Q: What is the target, and where does the binder sit?

A: It is a transferase from Micrococcales, possibly just one domain, and the binder is a nanobody modelled against a patch of its loops. All structures and outcomes here are computed predictions, untested by experiment.

Q: Here is the target: MVRKAGRVEFEDDSGRVVRYDRHPNGGGLVSPRAVVDPDASIAPTAYVEEGAHVGRRTTVGEGSWVDQGVSVGVGVRVGGNVHLGPGTWVGDHARIGSRAKVGAGVVVEPGAHVGPDTLVPDGALVTGGRDARTAGRRDAA

Here is the starting nanobody: QLQLVESGGGLVQAGGSLRLSCTASGSTISMGWFRQGPGKEREFVAVINVPSGSTYYVDSVKGRFTISRDNAKNTLYLQMNSLKSEDTAVYYCAAPERGPSFTIYWGKGTRVTVSS

Modelled complex:
Amino acid sequence: MVRKAGRVEFEDDSGRVVRYDRHPNGGGLVSPRAVVDPDASIAPTAYVEEGAHVGRRTTVGEGSWVDQGVSVGVGVRVGGNVHLGPGTWVGDHARIGSRAKVGAGVVVEPGAHVGPDTLVPDGALVTGGRDARTAGRRDAA
Amino acid sequence: QLQLVESGGGLVQAGGSLRLSCTASGSTISMGWFRQGPGKEREFVAVINVPSGSTYYVDSVKGRFTISRDNAKNTLYLQMNSLKSEDTAVYYCAAPERGPSFTIYWGKGTRVTVSS
């Protein structure tokens, strides 16, 4: 396995080097300390931070940011320009609409839908199936 | 069924420290601490990704609280330093379990009271 091909490095404000590899499915930037299934599709301008997990058949759209320690299940659809805040859990087959801003420590239950342009506050629970109870609201700004 | 048992809560003076523990009955991919203060909704405190060790905190506890895990004991810790009265809450351990239905398991909670 050739891990150094496609490595991308950035220097953060503290002088620490942050490294990414290009994911073979979609070409997105994936931390070497993330676990992204080969069958997950990560768009070229999306990135996945250290400690994150992304399950098989999940898609992450352009410009989206899977932040540190996020766990994304199987068959999830993450739209474009989405932020999944640190430590968020996204259950299998959930759908996260484009431009949603999901806070830290959010729980998105399996099959739940977060609408496009929705703001989901830190620690919120987004219920799946019959009733999508969420504290989120549209962010028009 | 994953079971989570918290311990280590108690009464402490402002500026003091406590260490919470949570023992899990089985394997998990992530574990976290949540808290519910008097008259408030349950809120996120901190989370750790189990395989990588990566951690994240709500802003109000950054620099004061440290989440960690002993993988051999299947035990999650929350070291709470420089405690403030607003940290008074019931602290819950939580973890997701992957399966046909993504289930979140919650402990019963351990009470932390910070007196001024």

How do they meet?

A: With each chain numbered sequentially, not by an antibody scheme, binder Ser30, Val47, Pro96, Phe102 and Ile104 surround target Trp89. Each trial alters the template, the best design so far. Residues are the binder's unless marked as the target's.

Q: Do Asn49Thr, Pro96Val and Thr103Asn make the binder stick better?

A: Yes, predicted binding improves greatly, making this the template. Position 49 trades a backbone hydrogen bond at target Gly51 for contact with target Gly69. Val96 retains target Trp89 and adds target Ser71, while Asn103 has no steady partner. The pose also shifts, so no single substitution earns the credit.

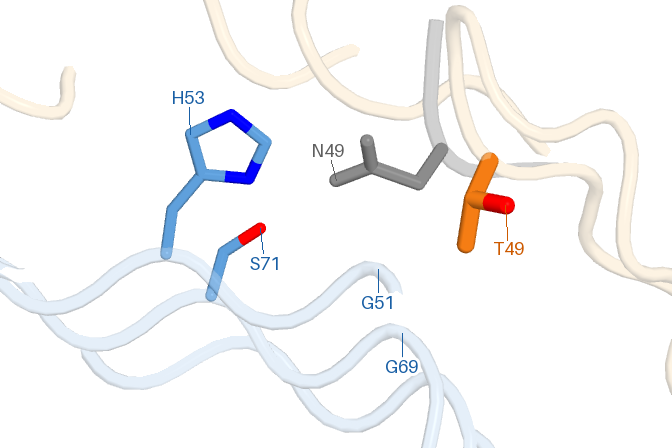
Asn49Thr, with the old side chain gray, the new one orange, and target Gly51, His53, Gly69 and Ser71 blue. Throughout, dashed lines are the polar contacts of just the one model drawn; the description keeps to bonds found in a majority of the models.

Q: Suppose Ile29Leu, Ser101Asp and Phe102Tyr go in. Is binding predicted to drop?

A: Yes, sharply. In the template, Ile29 and Phe102 both lean on target His53, and Ser101 grazes target Asp92. An aspartate there might be repelled, but this variant finds no reliable pose to inspect.

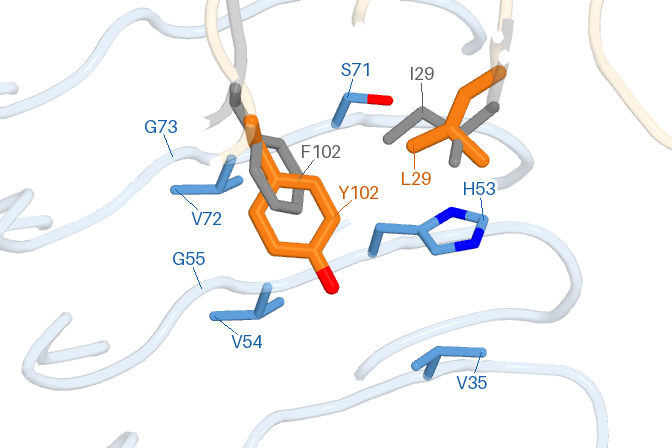
Phe102Tyr and Ile29Leu beside target His53, Gly55 and Gly73.

Q: Before I order Ser52Ile with Ser101Tyr, do they hurt binding?

A: No, they are predicted to help, and both are kept. Ser52 only brushes target Gly51, whereas the longer Ile52 rests against target Arg33. Tyr101, like the serine, makes only glancing contacts. Better packing at 52 is a plausible cause, though not isolated.

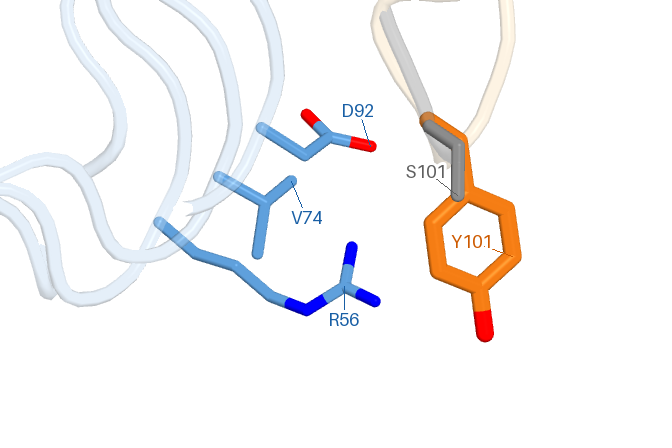
Ser101Tyr beside target Arg56, Val74 and Asp92.

Q: Is binding worse or better with Arg98Asp?

A: Better, by prediction, so it joins the template. Arg98 grazes target His53 and Asp98 has no steady partner, so local contacts don't explain the gain. It may be indirect: Ile52 now meets target Glu50 and Gly51, and Tyr101 settles against target Val74.

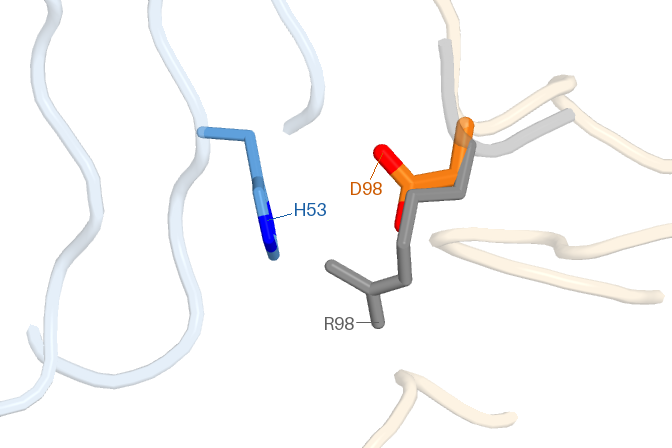
Arg98Asp with target His53.

Q: How do Ile29Leu, Tyr56Ser and Val96Phe affect affinity?

A: Predicted affinity falls steeply, and the template stands. Tyr56 hydrogen-bonds to target Gln68 and covers target Pro86 and Gly87; the small serine keeps only the proline contact. Leu29 still meets target His53, and Phe96 spreads further than valine, but Phe44 and Ile52 lose contacts.

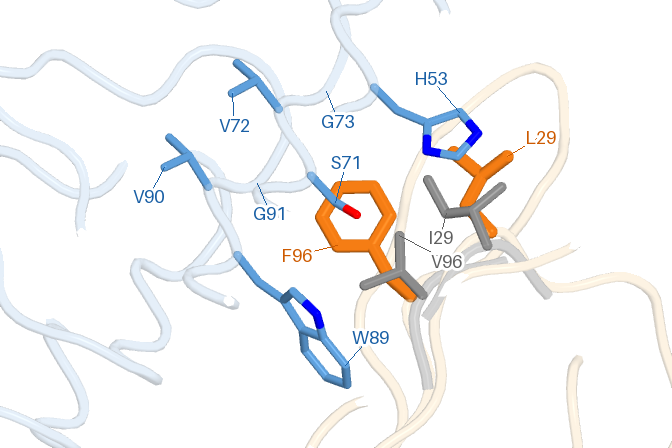
Val96Phe and Ile29Leu beside target His53, Ser71 and Trp89.

Q: Should I expect Ile29Leu, Pro100Lys and Phe102Gly to leave binding intact?

A: Expect a large change for the worse. Gly102 keeps the backbone hydrogen bond to target Asp92, but has no ring to lay across target His53 to Gly55, Val72 and Gly73. Lys100 loses proline's backbone hydrogen bond to target Arg56. Both substitutions may also loosen the loop.

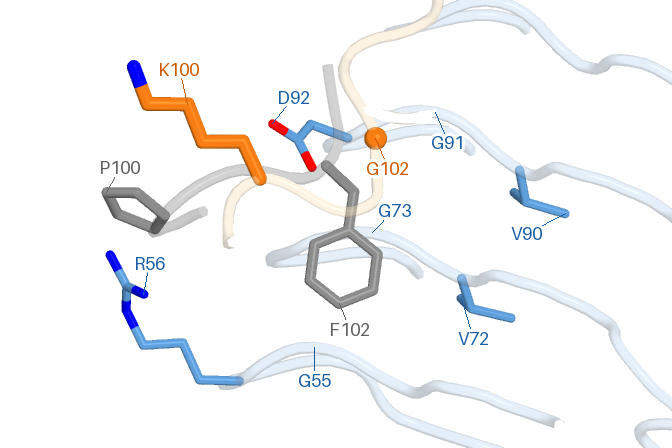
Phe102Gly and Pro100Lys beside target Arg56, Gly73 and Asp92.

Q: Do Ser30Arg, Val96Ile and Pro100Tyr tighten binding?

A: No, predicted binding is much weaker. Arg30 exchanges serine's hydrogen bond to target Trp89 for bonds to target Gly51, Gly69 and Ser71. Ile96 loses target Ser71, while Tyr100 adds contact with target Arg56. The pose shifts and Val47, Thr49 and Ile52 lose contacts, suggesting that the added bulk unseats the binder.

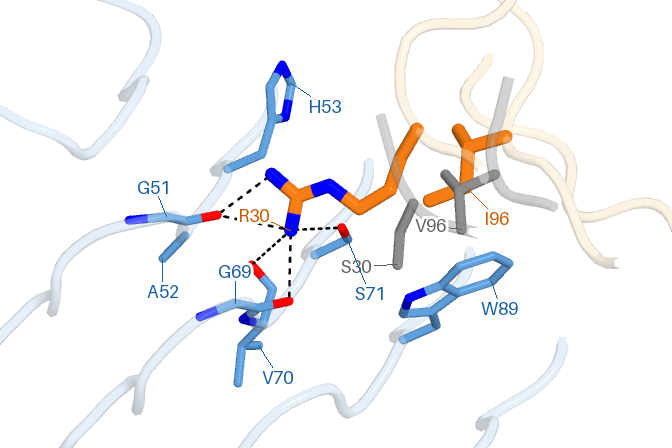
Ser30Arg and Val96Ile beside target Gly51, Gly69, Ser71 and Trp89.

Q: Assume just Ile29Leu and Val96Phe. Is binding predicted to drop?

A: Yes, steeply, even with Tyr56 retained. Leu29 still touches target His53, and Phe96 adds target Val72, Gly73 and Val90, but Ile52, Tyr56 and Tyr101 lose contacts. Either substitution, or their combination, could be responsible.

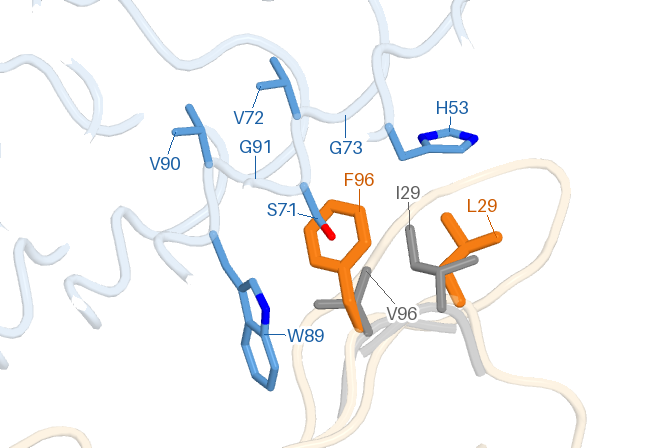
Val96Phe and Ile29Leu beside target His53, Val72, Gly73 and Trp89.

Q: Before I order Ile29Leu, Ile52Ser and Phe102Tyr, would they hurt?

A: Yes, predicted binding suffers badly. Ser52 gives up isoleucine's fit against target Glu50 and Gly51. Tyr102 loses target His53 and Val54, although Leu29 keeps that histidine. The hydrogen bond from Ser30 to target Trp89 also disappears, so the disturbance spreads beyond the substituted positions.

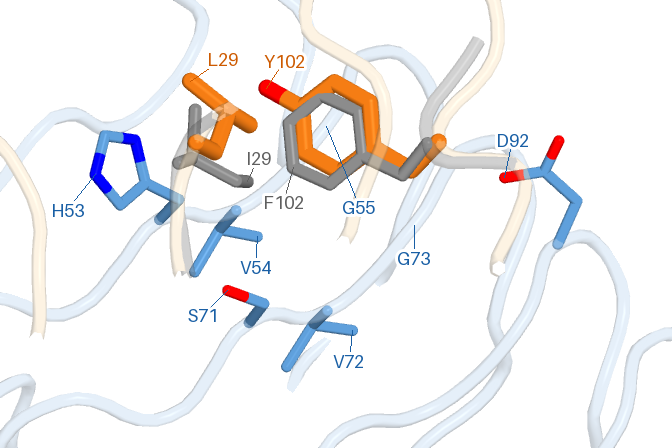
Phe102Tyr and Ile29Leu beside target His53, Val54 and Gly55.

Q: Is binding worse or better with Tyr56Ser and Phe102Glu?

A: Far worse, as modelled. Ser56 loses tyrosine's hold on target Gln68 and Gly87. Glu102 hydrogen-bonds to target His53, but surrenders much of the ring's packing and sits near target Asp92. Lost aromatic surface and repulsion between the acids could both contribute.

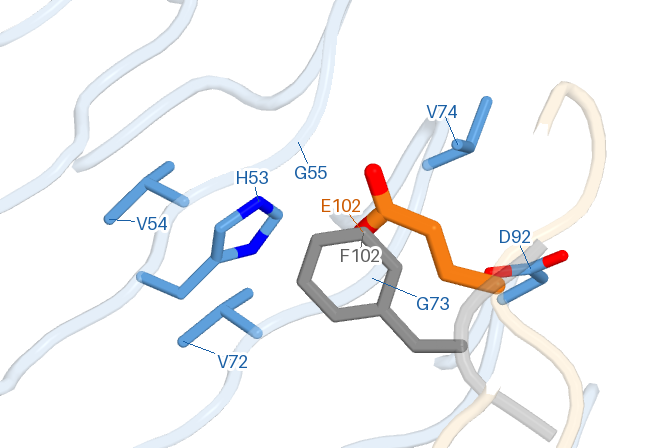
Phe102Glu beside target His53, Gly73, Val74 and Asp92.

Q: What do Gly32Ile, Pro100Trp and Tyr101Trp do to affinity?

A: Computed affinity decreases greatly. Ile32 presses on target Trp89, which glycine hardly reaches, while Phe34 and Val47 lose that ring, perhaps crowded out. Trp100 adds contact with target Arg56, and Trp101 keeps target Val74 but lets go of target Asp92.

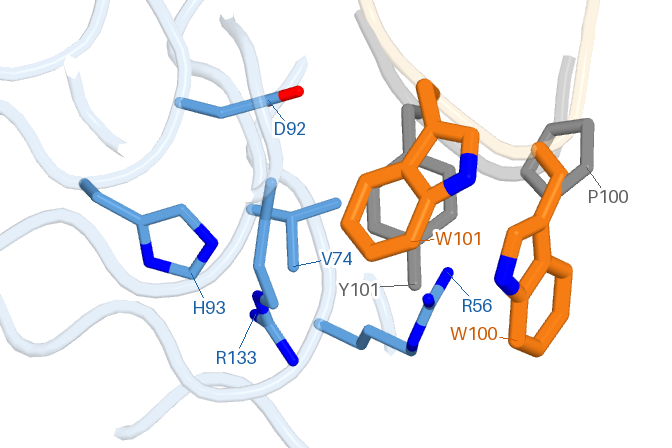
Tyr101Trp and Pro100Trp beside target Arg56, Val74 and Asp92.

Q: Would Val47Leu, Tyr56Asn and Pro100Leu leave binding intact, or change it?

A: They are predicted to weaken it greatly. Position 47 swaps target Trp89 for target Gly105, and Asn56 merely skims the surface, without tyrosine's hydrogen bond to target Gln68. Leu100 gains contact with target Arg56, apparently too little to compensate.

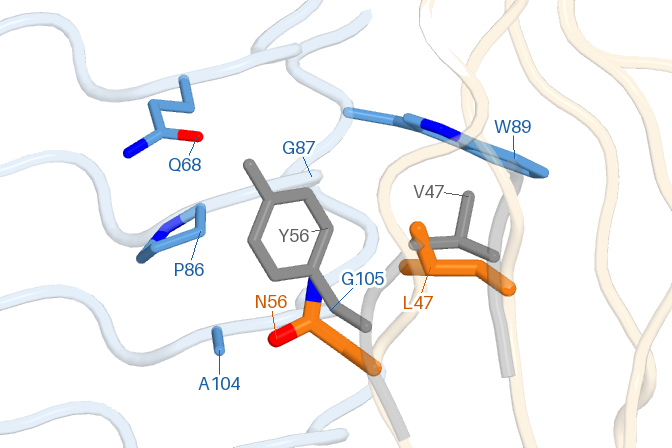
Tyr56Asn and Val47Leu beside target Gln68, Pro86, Trp89 and Gly105.

Q: Do Pro51Gly, Val96Phe and Phe102Glu make it stick better?

A: Yes, predicted binding improves, and all three enter the template. Phe96 extends valine's reach from target Ser71 and Trp89 to target Val72, Gly73 and Val90. Position 51 has no steady contact before or after. The pose shifts: Glu102 leaves the old ring's patch and just grazes target Pro110, Pro100 and Tyr101 lose contacts, and Asn103 now hydrogen-bonds to target Asp92. Phe96 and Glu102 both appear in earlier losing trials, so their value seems to depend on the accompanying substitutions.

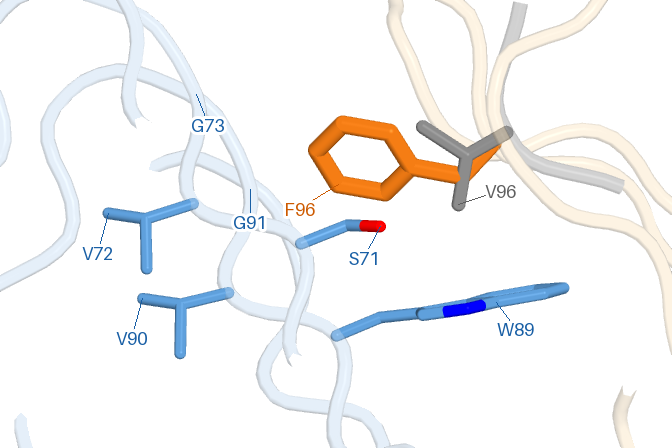
Val96Phe beside target Ser71, Val72, Gly73, Trp89 and Val90.

Q: Suppose Phe96Met is introduced. Is binding predicted to drop?

A: Yes, it is, so Phe96 stays. Methionine reaches only target Ser71 and Trp89. Glu102 moves onto target His53 and Gly73, and Asn103 loses its hydrogen bonds. The broad, flat ring probably helps hold the loop in the template's arrangement.

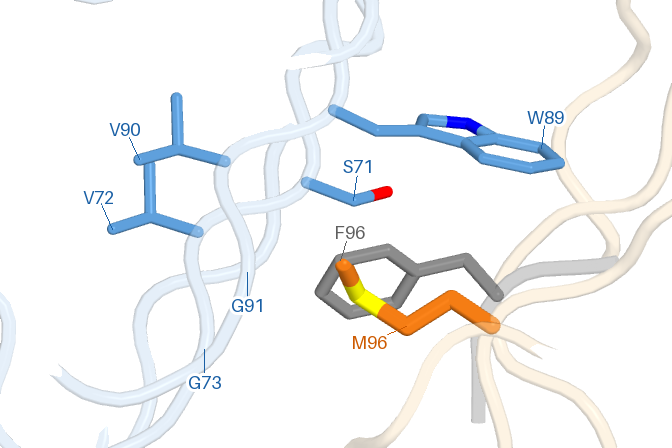
Phe96Met beside target Ser71, Gly73 and Trp89.

Q: Before Asn103Asp goes on the order sheet, does it hurt?

A: Yes, predicted binding suffers. Asn103 hydrogen-bonds to both the backbone and side chain of target Asp92. Aspartate is similar in size but lacks the amide's hydrogen-bond donor. It loses those bonds, touches target Pro110 and sets one negative charge near another, which likely explains the drop.

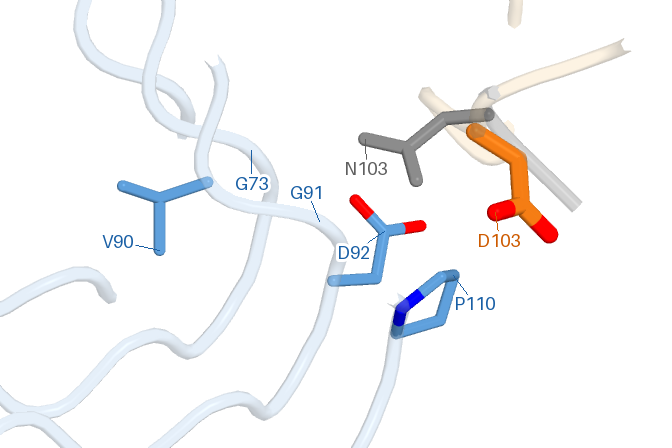
Asn103Asp beside target Gly91, Asp92 and Pro110.

Q: Is binding worse or better with Phe96Ile, Asn103Thr and Ile104Arg?

A: Much worse in the prediction, with no dependable pose. The trial removes the ring at 96 and the amide at 103, and puts a charge where Ile104 lies against target Trp89 and Val107. Any of these could matter.

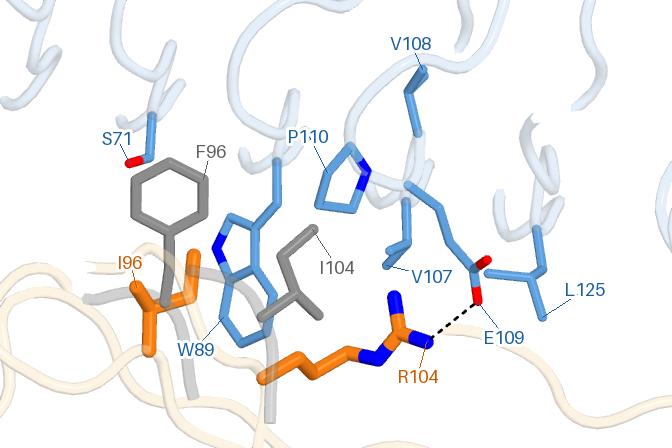
Ile104Arg and Phe96Ile beside target Ser71, Trp89 and Val107.

Q: Which design is best overall?

A: The one carrying Asn49Thr, Pro51Gly, Ser52Ile, Pro96Phe, Arg98Asp, Ser101Tyr, Phe102Glu and Thr103Asn. It is predicted to bind far better than the start, with a confidently modelled interface.

Its sequence is: QLQLVESGGGLVQAGGSLRLSCTASGSTISMGWFRQGPGKEREFVAVITVGIGSTYYVDSVKGRFTISRDNAKNTLYLQMNSLKSEDTAVYYCAAFEDGPYENIYWGKGTRVTVSS

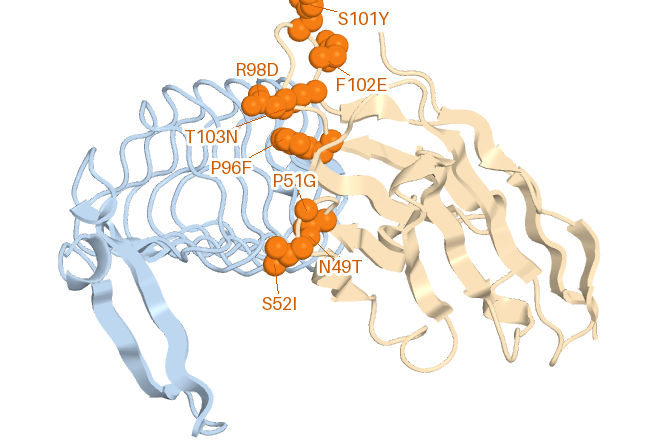
The whole final complex, with the target pale blue, the binder pale orange and side chains that differ from the start as orange spheres.

Q: What does this target want from a binder?

A: The predictions favor a largely hydrophobic cradle for target Trp89, built from Phe34, Val47, Ala94, Phe96 and Ile104, with a hydrogen bond from Ser30. Single substitutions give the firmest lessons: phenylalanine over methionine at 96, a neutral amide over an acid at 103, facing target Asp92, and aspartate over arginine at 98, which ends up hydrogen-bonded to target His53. Combined trials suggest keeping aliphatic Ile52 near target Arg33, Glu50 and Gly51, and aromatic Tyr56 on target Pro86. The ring at 102 appears dispensable once the loop rearranges.

The predictions disfavor designs with extra bulk at 30, 32 or 47, smaller residues at 56, arginine at 104, replacements for Pro100, or Ile29Leu, though none of those substitutions is tried alone.